Mutating a nanobody against a DUF1249 domain-containing protein

The starting design was a 118-residue nanobody, modelled against the strands and C-terminal tail of a DUF1249 domain-containing protein from the Terrabacteria group. All structures and binding effects here were computed, not measured.

Target sequence: MAPTINERIFRKLERVIGELSDIPAYMKFEAHGFMDLGVDKLYGDEESITIALSHYFKQNGDMVPDPDMEVRIYPQMKMAEALTYQDSFGYQQVYLTPSQVNLKAKKDLNAFLNHWLSNIIEQGFERSGGNDDEL

Starting nanobody: QVQLQESGGGLVQAGGSLRLSCAASGTISRLHLVGWYRQAPGKERELVAGIYRGGYTKYADSVKSRFTISRDNAKNTVYLQMNSLKPEDTAVYYCAARVRLGDDPDYWGQGTQVTVSS

Computed backbone of the complex, before any changes:
Amino acid sequence: MAPTINERIFRKLERVIGELSDIPAYMKFEAHGFMDLGVDKLYGDEESITIALSHYFKQNGDMVPDPDMEVRIYPQMKMAEALTYQDSFGYQQVYLTPSQVNLKAKKDLNAFLNHWLSNIIEQGFERSGGNDDEL
Amino acid sequence: QVQLQESGGGLVQAGGSLRLSCAASGTISRLHLVGWYRQAPGKERELVAGIYRGGYTKYADSVKSRFTISRDNAKNTVYLQMNSLKPEDTAVYYCAARVRLGDDPDYWGQGTQVTVSS
Repeated sequence: MAPTINERIFRKLERVIGELSDIPAYMKFEAHGFMDLGVDKLYGDEESITIALSHYFKQNGDMVPDPDMEVRIYPQMKMAEALTYQDSFGYQQVYLTPSQVNLKAKKDLNAFLNHWLSNIIEQGFERSGGNDDEL
Repeated sequence: QVQLQESGGGLVQAGGSLRLSCAASGTISRLHLVGWYRQAPGKERELVAGIYRGGYTKYADSVKSRFTISRDNAKNTVYLQMNSLKPEDTAVYYCAARVRLGDDPDYWGQGTQVTVSS
């Protein structure tokens, strides 16, 4: 059986950031010629870990997302899913409530995330120096 | 442009408490780390406490259990509650934020003086 998109996202995330069952509060990755990639741990429990995966650029002194995506990871199931998308043009979310889903956003954002992670892997992002020890 | 303004510093007796505030002109809920540094005269600036985007916190060993950092995203403000103050806590306290840009410029407040007398 071919892996689902959510299983593919999980594997790509593992290639980028390493062990997904134990994610620190923040990680930064760099690739020459590209905006830095940030990974923020937002929430974690026994079932899932939620992160933000982001590129930002500075415009007129303001931090502008390009993009900022929240992603939920299920380590035991080896699956991950897109939750939200934010850029300078707008915001989308898959779940309006725990029981209310935007099916088009679900399809579109997981497809985008899967593609974006392939680009990240191809571009050669590597974890830069320390992580959460510096301001 | 994000600007940080500290308040709440002052003179306090040893054993006393102060609460520092850091108000931001821009949204801070997406910043990967916002926190407090301090610098005593003739000393290097040191990290005191930080709060990550996800709400996780870190503290310098010298202030652990006495200081508490917190954040109110609706007010765009980060707080440092300082209890059981000691003369060695005397310093200028700076609010600082880390931006996830390639050039990685940090934003700093102007500082607020905390003086703890014995």

Numbering is sequential along each chain and follows no antibody scheme. In the binder's CDR1, R30 paired with target D68, and H32 lay against target Y26 and D40. CDR2 formed salt bridges through R53, while V99 in CDR3 rested on target M63. Binder L33 and framework residues Y37 and L47 gathered around the target's last residue, L135. Each mutant was made from the best design so far, called the parent sequence.

1. R30K and L101G changed CDR1 and CDR3. R30 had engaged target D68 and Q86, while L101 grazed target D36. The predicted outcome was a gain in binding, and this mutant became the parent sequence. K30 kept only faint contacts, but the G101 backbone hydrogen-bonded to target Y26 and K28. Glycine may have let the loop approach more closely, though neither mutation was tested alone.

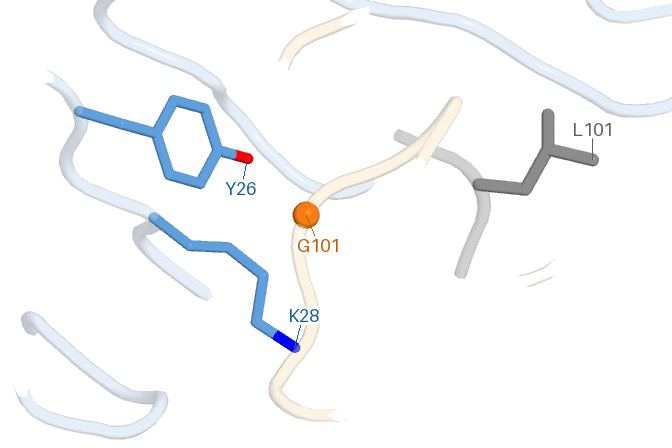
L101G beside target Y26 and K28, with the old binder laid onto the new pose (old side chain gray, new residue orange, target residues blue). Here and below, any dashes link polar atoms that lie close in one sampled model; a bond that most other predictions lack is treated as absent in the text.

2. R53G and Y59N altered CDR2. R53 had formed salt bridges with target D40 and D68 and leaned on target L42, while Y59 brushed target L135. Here the pair sharply lowered predicted binding. Neither replacement held a contact, and the binder shifted, bringing its R100 to target D68. Losing the positive charge between two aspartates was the likeliest cause, although Y59N may have contributed.

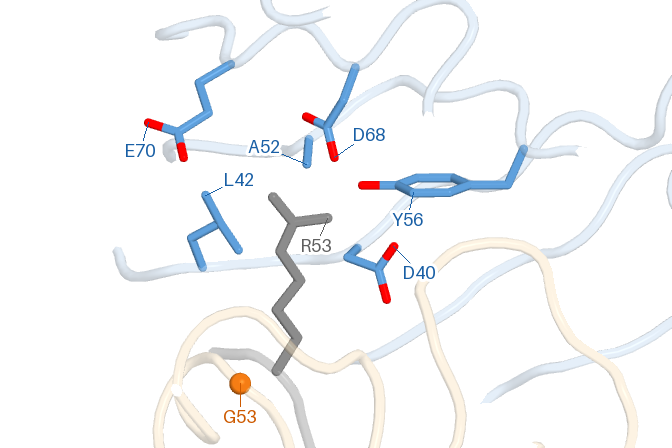
R53G among target D40, L42, D68 and E70.

3. G54F and Y56I came next. Binder G54 had skimmed target K41 and L42, and binder Y56 had rested on target A25 and K41. The short version: much worse predicted binding. The mutant could not be placed reliably, so its contacts were unknown. Crowding by phenylalanine and loss of the tyrosine ring were both plausible causes.

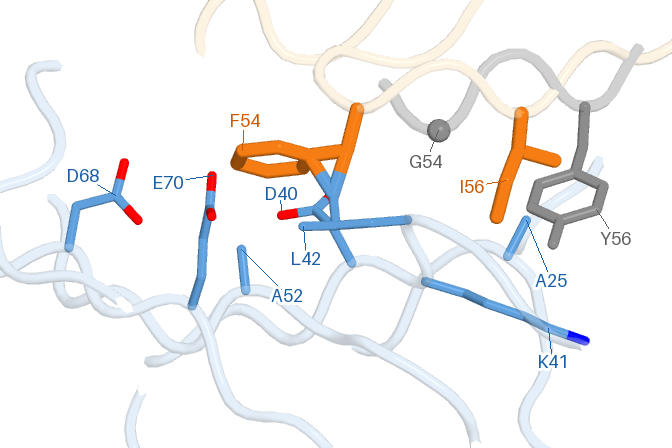
G54F and Y56I with target A25, K41 and L42.

4. Y52R replaced a CDR2 ring that had touched target A25, Y26 and D132. The mutation appeared to leave the modelled nanobody worse at binding. R52 reached the target's tail, hydrogen-bonding to the E134 backbone and touching L135. These contacts apparently could not replace an aromatic ring against target A25 and Y26.

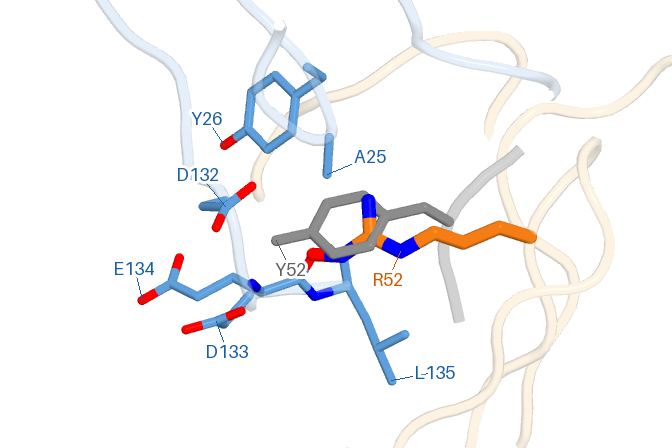
Y52R with target A25, Y26 and D132 through L135.

5. L31F and Y107L changed CDR1 and CDR3. L31 had made no lasting contact, while Y107 hydrogen-bonded to the backbone of target G61. The computed outcome was improved binding, and both mutations were carried forward. Neither new residue touched the target consistently, so direct contacts did not explain the gain. Binder G101 lost its bond to target K28, but a possible repulsion between binder R100 and target K58 also disappeared, which may have helped.

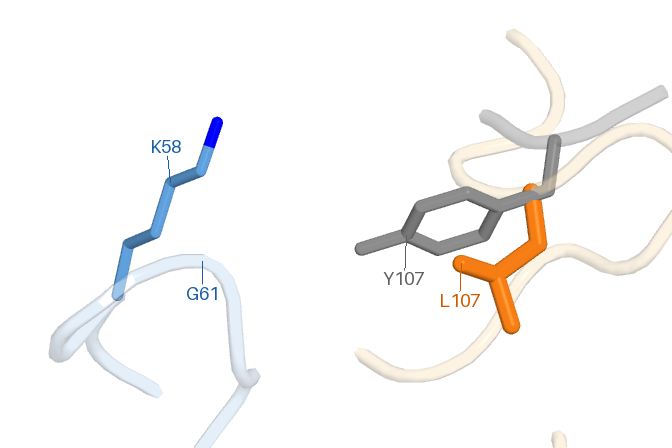
Y107L with target K58 and G61.

6. L33I altered a CDR1 leucine that by now had no stable contact with the target. Here the mutation greatly raised predicted binding and entered the parent sequence. I33 nestled against target Y26 and L135, and binder L47 gained contacts with target D133 and E134. Isoleucine branches nearer the backbone than leucine, a shape that probably fitted better between strand and tail.

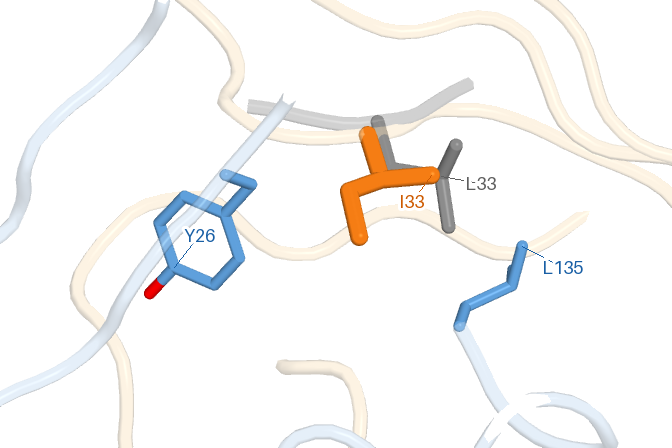
L33I with target Y26 and L135.

7. G35I added a side chain to CDR1 where glycine had lightly touched target L135. In short, binding was predicted to be far worse. I35 found no steady partner, and binder Y37 lost both its packing and its hydrogen bond with target L135. That leucine now met binder Y52 and K58, suggesting that the added bulk had displaced the tail.

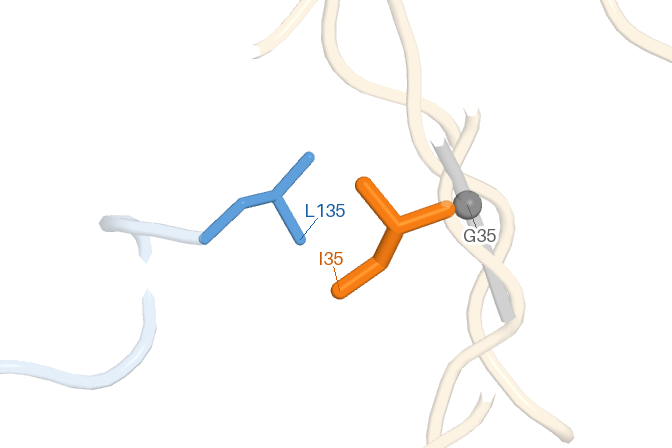
G35I with target L135.

8. G50D and Y52F were paired in CDR2. G50 had grazed target L135, and Y52 had covered target A25 and Y26. The modelled nanobody appeared worse at binding. F52 kept both ring contacts and added target D133, but binder I33 and Y37 let go of target L135. D50 lay near target D132, so its charge may have repelled the acidic tail, though the missing tyrosine hydroxyl could also have mattered.

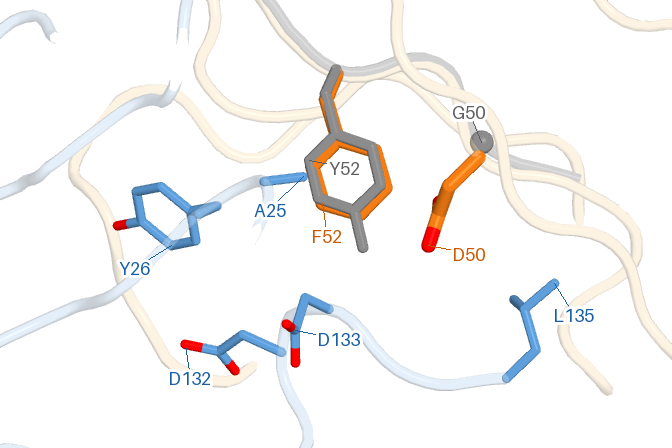
G50D and Y52F with target A25, Y26, D132, D133 and L135.

9. G101K put lysine where the CDR3 glycine had made glancing contact with target Y26, K28 and D36. The outcome was a large predicted loss of binding. K101 only brushed target D36 and Y56, so the contacts explained little. The loop may have needed glycine's small size or backbone freedom.

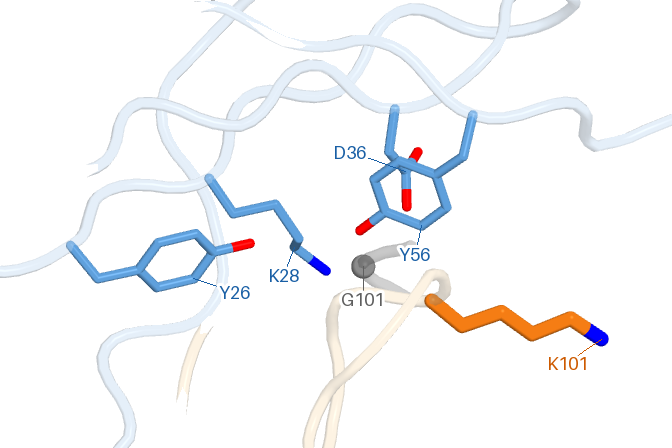
G101K with target Y26, K28, D36 and Y56.

10. K30R and I33L restored two starting residues. K30 had sat loosely by target Y56, D68 and Q86, while I33 spanned target Y26 and L135. Here computed binding fell steeply. R30 regained its salt bridge to target D68, but L33 missed target Y26, and binder G102 lost a backbone hydrogen bond to target K28. Given mutant 6, the return to leucine probably explained much of the loss.

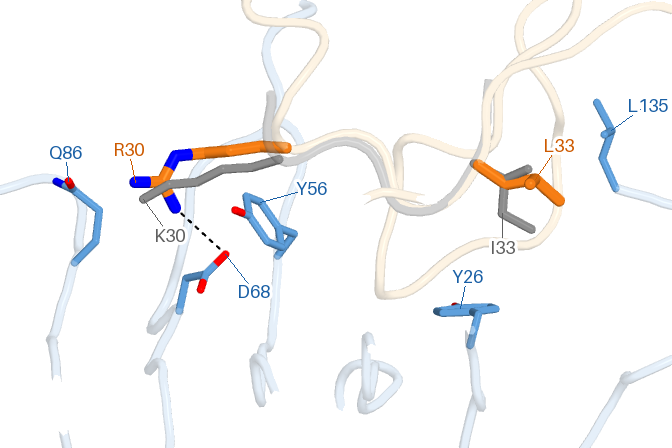
K30R and I33L with target Y26, Y56, D68, Q86 and L135.

11. I33F and V34W introduced aromatic rings into CDR1. I33 had touched target Y26 and L135, while V34 scarcely reached the latter. The short version for this pair: binding was predicted to be much weaker. Neither ring settled against the target, and binder Y37 lost target L135. The rings were perhaps too bulky, and a new salt bridge from binder R98 to target D132 did not compensate.

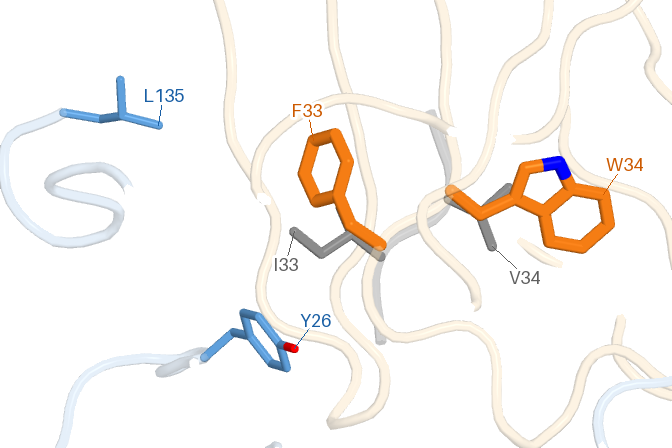
I33F and V34W with target Y26 and L135.

12. G101R placed arginine at the glycine bordering target Y26, K28 and D36. As modelled, it appeared to leave the nanobody far worse at binding. R101 lay against target D36, and two like-charge pairings elsewhere disappeared, so the contacts did not account for the loss. As with lysine, a long side chain seemed ill suited to this loop position.

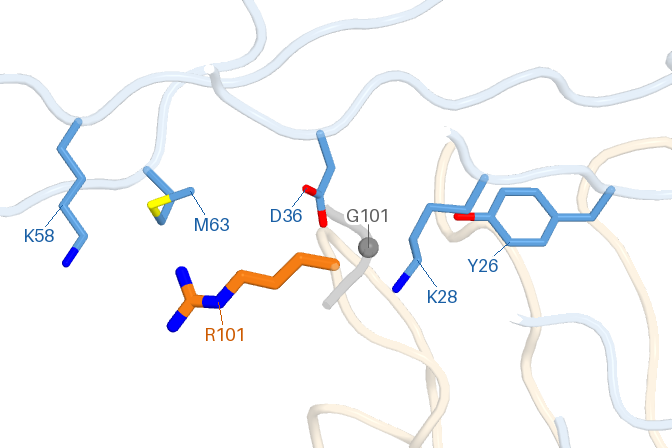
G101R with target Y26, K28, D36, K58 and M63.

13. I33T substituted threonine for the isoleucine between target Y26 and L135. The predicted outcome was a large loss of binding. T33 retained target L135 but not Y26, and binder H32 and Y37 lost packing against target D40 and L135, respectively. Threonine branches like isoleucine but is smaller and polar, suggesting that branching alone was insufficient.

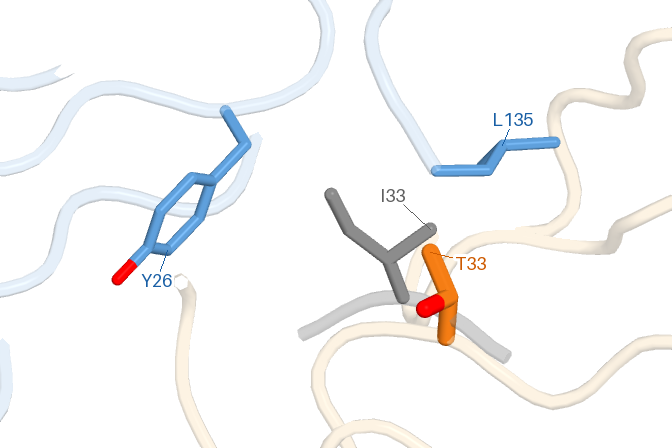
I33T with target Y26 and L135.

14. Y52F and G54K revisited CDR2, where Y52 had lain on target A25 and Y26, and G54 had just reached target K41 and L42. Here the pair greatly lowered predicted binding. No dependable pose emerged. Both mutants that replaced G54 behaved this way, hinting that space there was limited, but each carried a second mutation.

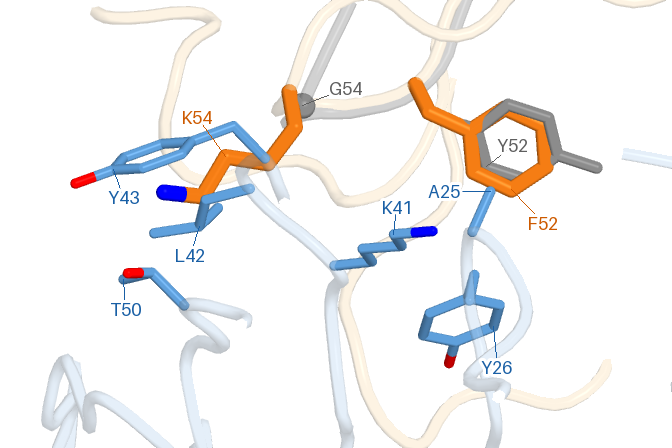
Y52F and G54K, laid onto the parent's pose, with target A25, Y26, K41 and L42.

15. G35Y put tyrosine at the CDR1 glycine that had grazed target L135. In brief, binding was expected to be worse. Y35 made no lasting contact, and binder I33 and Y37 both lost target L135. As with G35I, the side chain probably took up room needed by the tail.

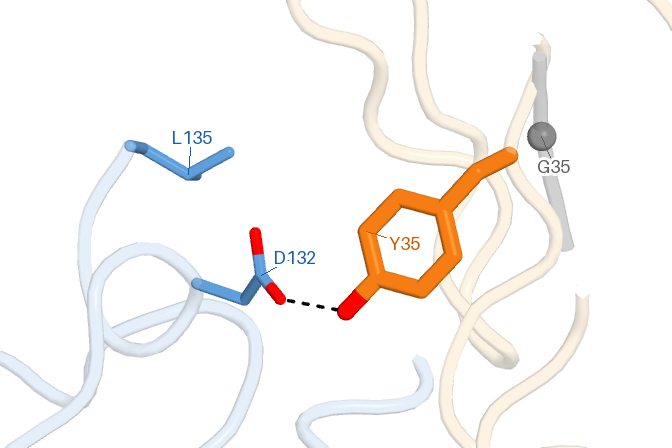
G35Y with target D132 and L135.

The best design overall was mutant 6, carrying R30K, L31F, L33I, L101G and Y107L. It had a confidently modelled interface and was predicted to bind far better than the starting design.

Final nanobody: QVQLQESGGGLVQAGGSLRLSCAASGTISKFHIVGWYRQAPGKERELVAGIYRGGYTKYADSVKSRFTISRDNAKNTVYLQMNSLKPEDTAVYYCAARVRGGDDPDLWGQGTQVTVSS

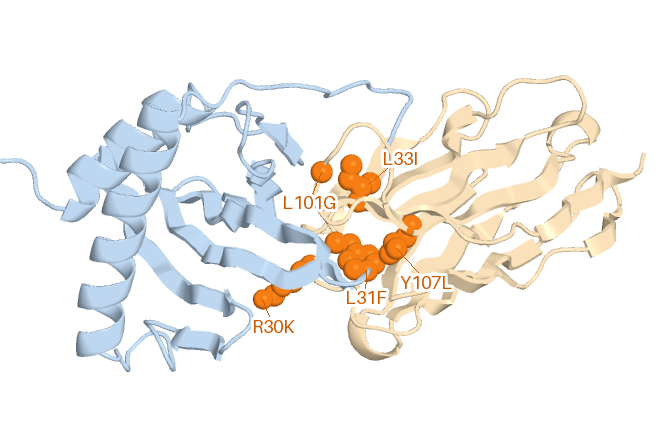
The final complex, with the target pale blue, the binder pale orange and side chains that differ from the start as orange spheres.

The predictions favored a binder that held the target's strands and tail together. The clearest preference was isoleucine at binder position 33, touching target Y26 and L135, with framework Y37 and L47 supporting the tail. In CDR2, they favored an aromatic ring at 52 against target A25 and Y26. Paired mutations less firmly supported arginine at 53 for target D40 and D68, and tyrosine at 56 for target A25 and K41. CDR3 completed the modelled interface, with V99 and R100 on target M63, and G102 and D103 bonding to target K28. The predictions also favored leaving room, with glycine at binder positions 35 and 101, and possibly 50 and 54. They disfavored leucine or threonine at 33, long positive side chains at 101, and changes that separated target L135 from binder Y37.